Designing a nanobody against a PEGA domain-containing protein

The target is a PEGA domain-containing protein with this sequence: MKKQYLLIWLLCLPLLSLAQQKEGRLQLSYAFTGIKEGYNHQEKVDLYLNDKLIYSGPAAAMDEKRAMDVSLPPGTWELRLESWEWYDEQWEAQTVANGYNIDAVWTSTIKVKKKKKLKIDLEFDIAQNEIREL

The starting nanobody, numbered sequentially rather than by an antibody scheme, is: QVQLVESGGGLVQPGGSLRLSCVASGFTSDVYLTNWFRQAPGKEREFVAGVRFNNGKTYYADSVKGRFTVSRDDAKNTVYLQMNSLKPEDTGVYYCKRFWGRGRDSLWGQGTQVTVSS

Predicted complex (target, then binder):
Amino acid sequence: MKKQYLLIWLLCLPLLSLAQQKEGRLQLSYAFTGIKEGYNHQEKVDLYLNDKLIYSGPAAAMDEKRAMDVSLPPGTWELRLESWEWYDEQWEAQTVANGYNIDAVWTSTIKVKKKKKLKIDLEFDIAQNEIREL
Amino acid sequence: QVQLVESGGGLVQPGGSLRLSCVASGFTSDVYLTNWFRQAPGKEREFVAGVRFNNGKTYYADSVKGRFTVSRDDAKNTVYLQMNSLKPEDTGVYYCKRFWGRGRDSLWGQGTQVTVSS
Repeated sequence: MKKQYLLIWLLCLPLLSLAQQKEGRLQLSYAFTGIKEGYNHQEKVDLYLNDKLIYSGPAAAMDEKRAMDVSLPPGTWELRLESWEWYDEQWEAQTVANGYNIDAVWTSTIKVKKKKKLKIDLEFDIAQNEIREL
Repeated sequence: QVQLVESGGGLVQPGGSLRLSCVASGFTSDVYLTNWFRQAPGKEREFVAGVRFNNGKTYYADSVKGRFTVSRDDAKNTVYLQMNSLKPEDTGVYYCKRFWGRGRDSLWGQGTQVTVSS
């Protein structure tokens, strides 16, 4: 078993290197702060690139920091990150429209360069209703 | 016992103005947010604007920014929506929705019709 996984792992290394040489990478992390006691609910995010869903994160408590690593073709892209909270047996967008203290929707225009890594760290400050790039 | 009543709707020409009122009664809870929504025929109810009570911060949908203003008069327990430079696409039934408490308790009003037509 260990020998089989090691062999498969070694054979995959060249393919990963070639993919990284043709594309850039986006490393996006986010965390919520200012969570009121009793409001640490299950949350997930959806990440859109030019309005196309490219990543949907696993659900976890809001006080857990999460990250994603996405390979992208070079170019200029419009990102949108939407946060969803588990409420009343369904996922609900975490927005002021739905009664939340924050519009947990972040947008940005990014440039992805071949073989380069772009790192973005976000703080969703619920107490102040602000989204900050760190 | 608790009620929200919208008023101030009507028929107006494009470029005109209206002021909507959302009058609340019977509330004894910690209200934190009042939002305005609208629903055009055949469409889903959509967010228009809102105001947070603890700090007065206001929020606007992109389609109404610069044209609509939310305000409040706490003595009258009323939230207003001032609508300027009205367009035919602003036509619909306008609702206020009030939020309170830890569980995001909420209540809708019954709505007021706004029609923008030449």

All structures and binding outcomes here are computer predictions, not measurements.

Trial 1 applies Y32D+G103P to the starting design, changing its CDR1 and CDR3 binding loops, and the pair is predicted to boost binding. Binder Tyr32 donates a hydrogen bond to the backbone of target Gly99, whereas the shorter Asp32 only grazes target Gly99 and Asn101. Proline at binder position 103 gives up glycine's backbone hydrogen bond to target Tyr87, and the neighboring binder Arg104 makes one instead. Contacts with target Asn129 are also lost, so the contacts alone don't explain the gain. Proline may usefully stiffen the loop, but neither substitution can be credited on its own. This design becomes the baseline, the running best on which the next trial builds.

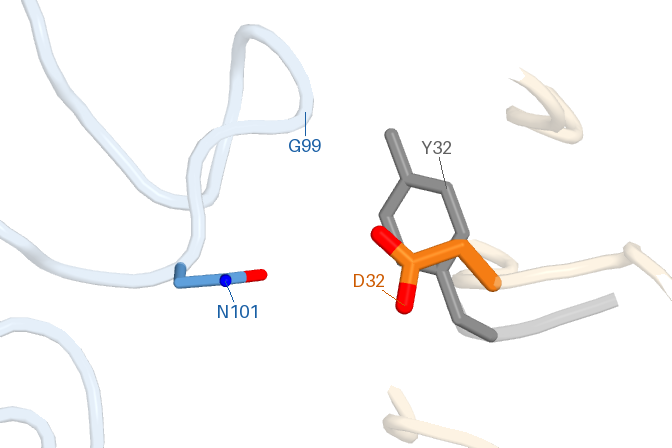
Y32D near target Gly99 and Asn101, with the old side chain in gray, the new one in orange and target residues in blue. Only one of the repeated predictions is pictured each time, with dashes for its possible hydrogen bonds; only those that persist from model to model count as bonds in the text.

Trial 2, G101W in CDR3, leaves predicted binding about the same. The binder's glycine only brushes target Tyr39, while tryptophan lies against both Tyr39 and Lys36 of the target. Binder Asp32 gains a salt bridge to that lysine, but binder Arg104 loses its packing against target Gly99. The gains and the loss may cancel, and the baseline keeps Gly101.

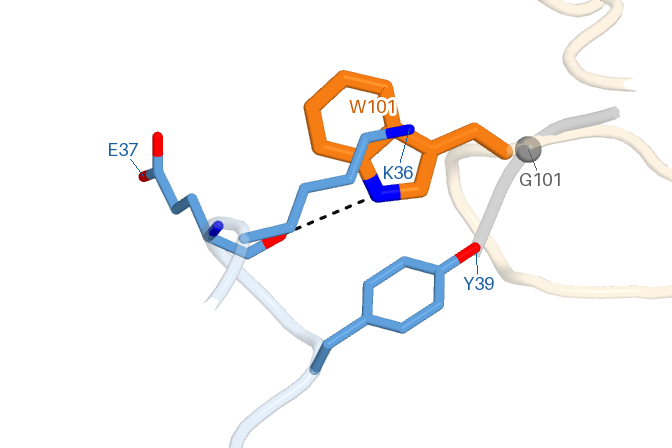
G101W beside target Lys36, Glu37 and Tyr39.

In trial 3, D32N in CDR1 is predicted to diminish binding. The aspartate's light touch on target Gly99 and Asn101 gives way to an asparagine with no lasting contact. Since the two side chains are similar in size, the negative charge may be what matters, perhaps through attraction to target Lys36. Asp32 stays in the binder.

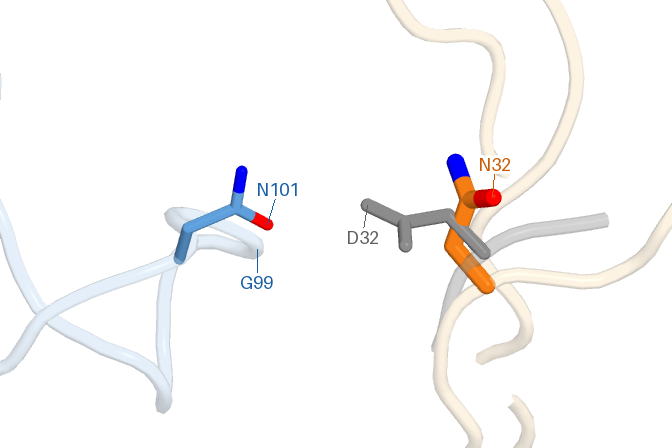
D32N with target Gly99 and Asn101.

Trial 4 makes R104K in CDR3, and the variant is about as likely to bind as the baseline, by the model. Lysine preserves both the packing and the backbone hydrogen bond with target Tyr87. It lacks arginine's contacts with target Gly99 and Tyr100 and its hydrogen bond to the backbone of target Asn98, which suggests that those add little in this design. The substitution is not carried forward.

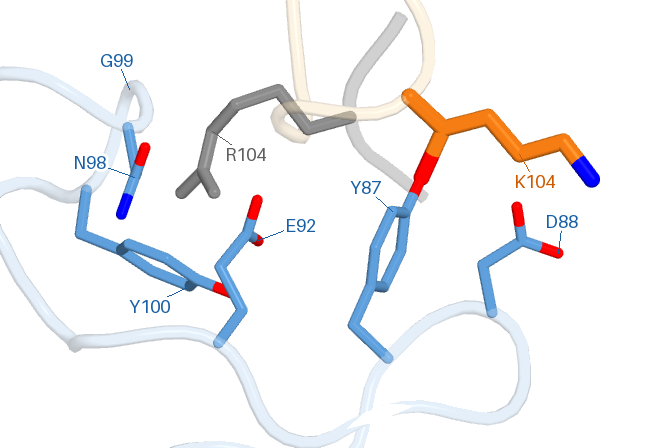
R104K among target Tyr87, Asn98, Gly99 and Tyr100.

With R102K, also in CDR3, trial 5 shows essentially no change in predicted binding. Binder Arg102 rests against the ring of target Tyr39, and lysine hardly reaches it. Arginine's flat, charged end often suits aromatic rings, but this pairing appears to be worth little. The baseline stands.

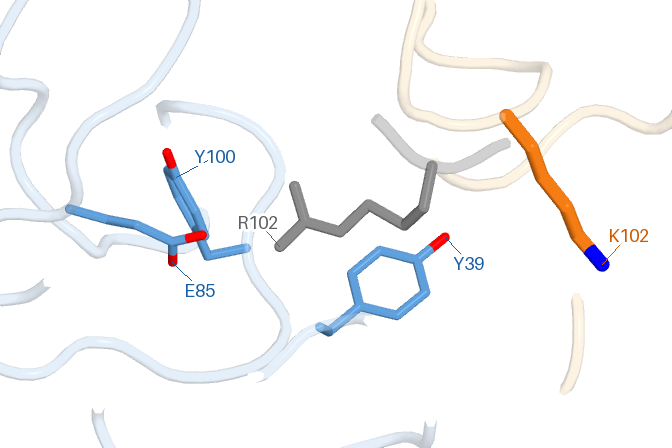
R102K near target Tyr39, Glu85 and Tyr100.

Trial 6 combines R52I+F99Y, in CDR2 and CDR3, and is predicted to stabilize the complex. Binder Arg52 lies against target Asn101 and forms hydrogen bonds to it and to the backbone of target Tyr100. Isoleucine cannot make those bonds, but fits against target Asn101 and Asn129. Binder Tyr99 keeps phenylalanine's contact with target Gly99 and drops the one with target Asn98.

Elsewhere, binder Asn55 gains a hydrogen bond to the backbone of target Gln128 and binder Tyr59 meets target Asp103, while some contacts with target Ala97 and Tyr87 disappear. A compact, uncharged residue at position 52 may let CDR2 settle more comfortably, though the trial cannot separate the two substitutions. Both enter the baseline.

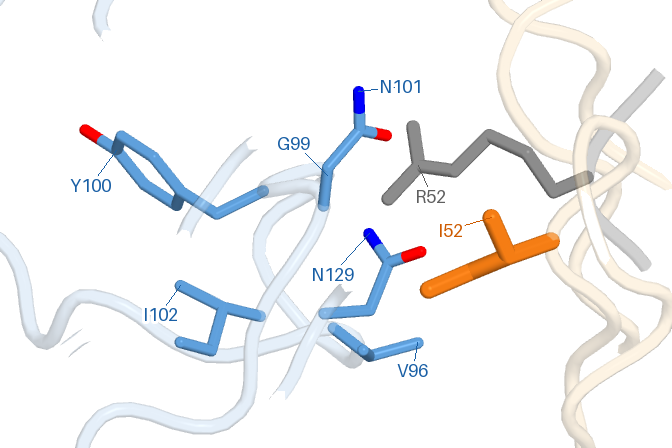
R52I surrounded by target residues including Tyr100, Asn101 and Asn129.

Trial 7 introduces L33F in CDR1, and predicted binding is far weaker. Binder Leu33 nestles against target Val96 and Gly99. With phenylalanine, the model finds no reliable way to place the nanobody, so there are no new contacts to read. Both residues are hydrophobic, which points to size and shape: a rigid ring probably does not fit here. The binder retains Leu33.

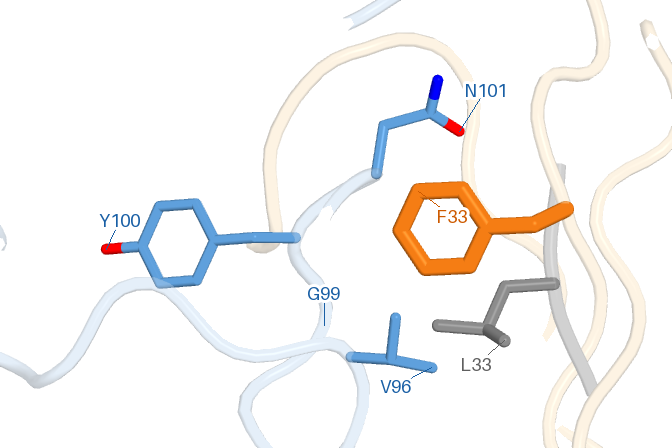
L33F next to target Val96, Gly99, Tyr100 and Asn101.

The Y99R variant of trial 8, altered in CDR3, is expected to be a much weaker binder. The baseline's tyrosine covers target Gly99, whereas the arginine variant has no dependable bound arrangement. Glycine leaves its backbone exposed for a flat ring to lie on, and a flexible, charged side chain is probably a poor replacement. The baseline is unchanged.

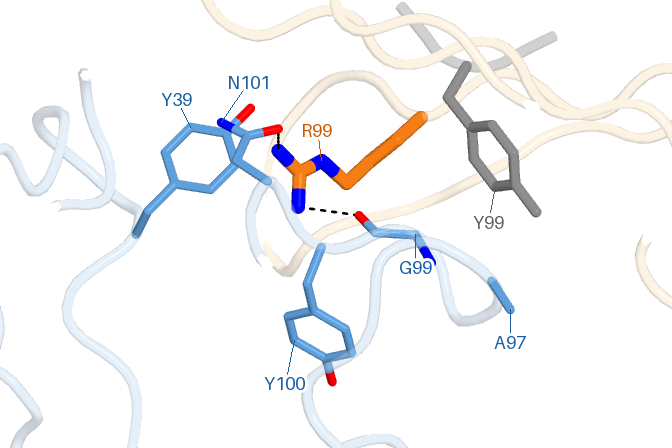
Y99R with target Ala97, Gly99, Tyr100 and Asn101.

In trial 9, N35Y in CDR1 is predicted to destabilize the complex severely. Binder Asn35 uses its small amide to hydrogen-bond with the backbone of target Val96. Tyrosine yields no trustworthy complex, plausibly because a position so close to the target's main chain has no room for a ring. Asn35 remains in the binder.

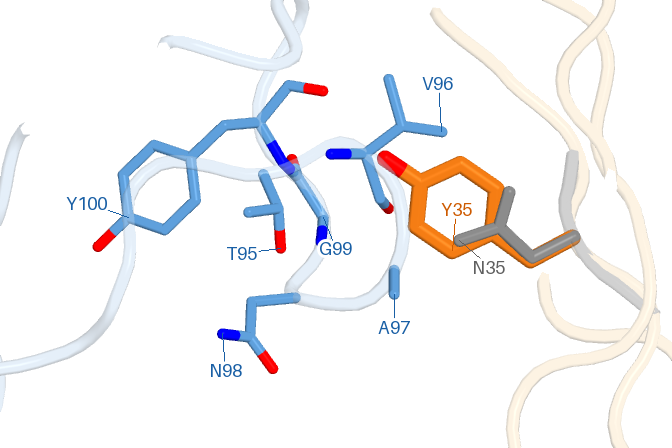
N35Y, with the variant laid onto the earlier design's pose, near target Val96, Ala97 and Asn98.

Trial 10 puts Y99K into CDR3, making the nanobody less likely to bind, by the model. Like tyrosine, lysine contacts target Gly99, and it even adds a hydrogen bond to the backbone of target Asn98. That bond apparently cannot repay the loss of the ring or the cost of drawing a charge out of water. The baseline keeps its tyrosine.

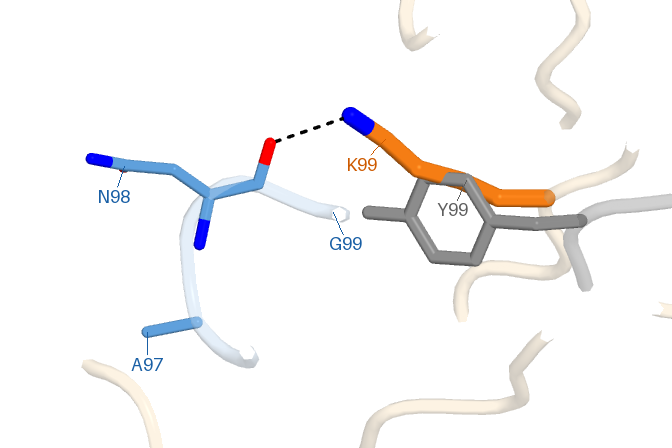
Y99K beside target Ala97, Asn98 and Gly99.

Trial 11 pairs D32A+Y99N, in CDR1 and CDR3, and is predicted to diminish binding sharply. In the current baseline, binder Asp32 forms a salt bridge with target Lys36 and binder Tyr99 sits on target Gly99. The variant has neither the charge nor the ring, and cannot be placed on the target with confidence. Earlier trials suggest that either loss could hurt, but their shares here are unknown. Neither substitution is kept.

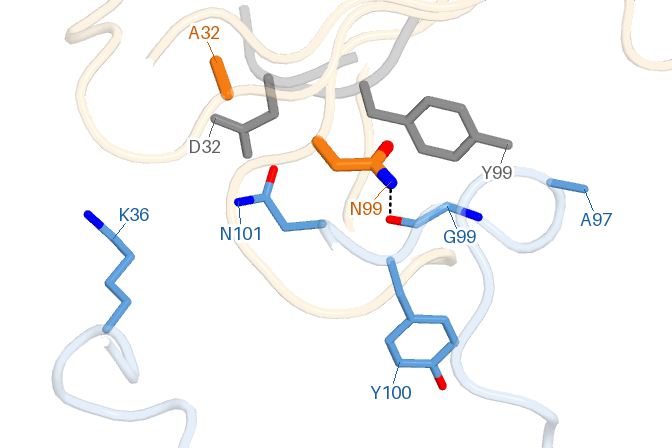
D32A+Y99N with target residues including Lys36, Gly99 and Asn101.

Trial 12 makes R102N in CDR3, and predicted binding is stronger. Binder Arg102 bonds through its own backbone to target Tyr39 and also hydrogen-bonds to the backbone of target Gly99. Asparagine instead leans against target Tyr39 and donates a hydrogen bond to target Glu85. Binder Pro103 now settles onto target Gly99 and Tyr100, and binder Asp105 gains a hydrogen bond to target Tyr39. Since lysine made no difference at this position, a shorter, neutral side chain may be what lets the loop seat better. R102N joins the baseline.

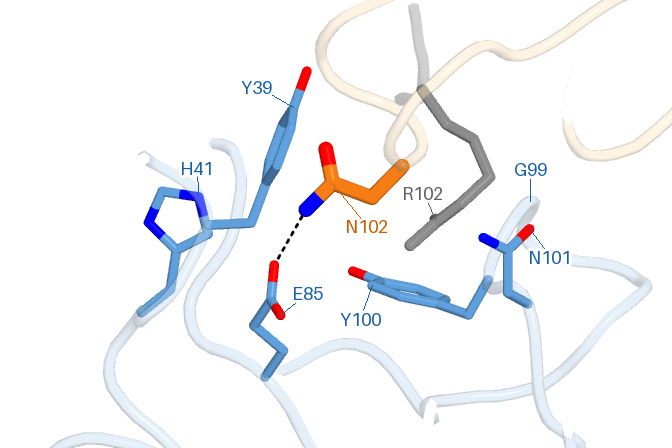
R102N among target Tyr39, His41, Glu85, Gly99 and Tyr100.

In trial 13, N35R in CDR1 makes the nanobody far less likely to bind, by the model. The asparagine's hydrogen bond to the backbone of target Val96 is replaced by no convincing interface at all. Arginine and tyrosine differ chemically, yet both fare badly here, so their shared bulk is the likely cause. The substitution is dropped.

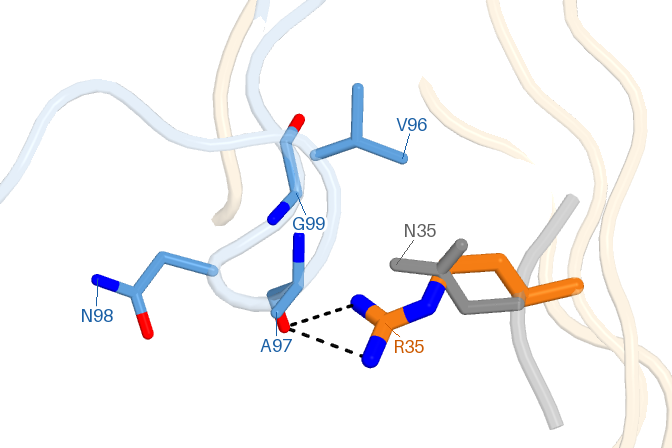
N35R facing target Val96, Ala97, Asn98 and Gly99.

Trial 14, G101L in CDR3, is predicted to destabilize the complex. Leucine presses against target Lys36 and Tyr39, which glycine only skims, and new contacts appear outside CDR3. However, binder Asn102 loses its packing against target Tyr39, binder Pro103 comes off target Gly99, and binder Asn54 loses its hydrogen bond to target Ala127. Tryptophan was tolerated in an earlier baseline, so size alone is an incomplete explanation. Leucine may disturb the loop arrangement that came with R102N, and the binder keeps Gly101.

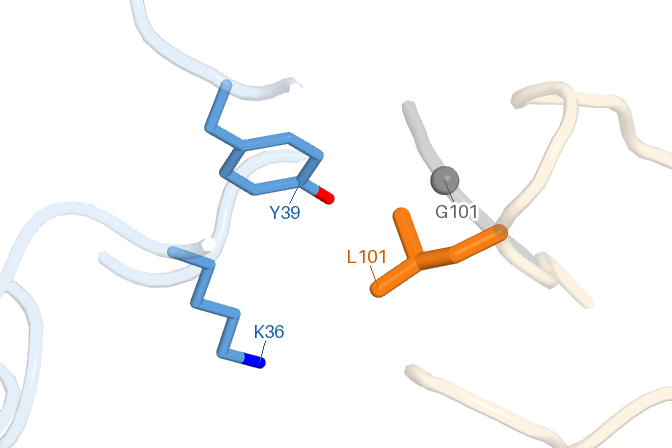
G101L near target Lys36 and Tyr39, with the old binder laid onto the new pose.

Trial 15 brings N54V to CDR2, and the result is expected to be a stronger binder. Asparagine's hydrogen bond to the backbone of target Ala127 is exchanged for valine's packing against target Gln128. Next door, binder Asn55 now touches and hydrogen-bonds to target Asn129. The backbone of binder Trp100 gains a hydrogen bond to target Lys36, while binder Asp32 loses its salt bridge to that lysine and binder Asp105 its bond to target Tyr39. A closer fit along CDR2 plausibly outweighs these losses, and N54V is kept.

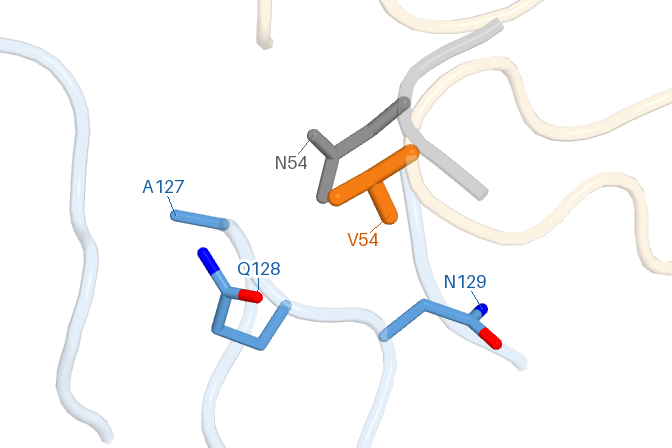
N54V alongside target Ala127, Gln128 and Asn129.

The best design overall carries Y32D+R52I+N54V+F99Y+R102N+G103P. Its predicted binding is far stronger than the starting nanobody's, and its interface is modeled with confidence.

Its sequence is: QVQLVESGGGLVQPGGSLRLSCVASGFTSDVDLTNWFRQAPGKEREFVAGVIFVNGKTYYADSVKGRFTVSRDDAKNTVYLQMNSLKPEDTGVYYCKRYWGNPRDSLWGQGTQVTVSS

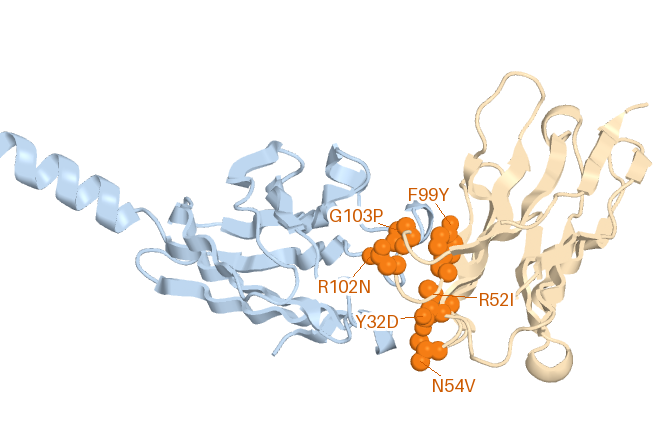
The whole final complex, with the target in pale blue, the binder in pale orange and side chains that differ from the start as orange spheres.

For this target, the predictions favor a close fit around its stretch from Val96 to Asn101. The binder supplies Leu33 against target Val96 and Gly99, Asn35 bonded to the Val96 backbone, framework Phe47 on target Ala97, and Tyr59 bridging target Val96, Asp103 and Asn129. Binder position 99 does best with an aromatic ring over target Gly99.

Around that core, the favored CDR2 has compact hydrophobic residues at 52 and 54 and an amide at 55, together meeting target Asn101, Gln128 and Asn129. The favored CDR3 has a short polar residue at 102 for target Tyr39 and Glu85, followed by a proline against target Tyr87, Gly99 and Tyr100. Binder Arg104 and Asp105 form salt bridges with target Glu85 and Lys36, respectively, although lysine served about equally at 104 in an earlier baseline. Aspartate is preferred to asparagine at binder position 32, even though its salt bridge does not persist. The binder's Ile52 and Pro103 each arrived with another substitution, so their separate value is unknown.

The predictions argue against enlarging binder positions 33 and 35, placing a positive charge at 99, or replacing Gly101 with leucine. They also caution against judging a substitution by the contacts it adds, since the favored side chains seem to be those that let their neighbors fit as well.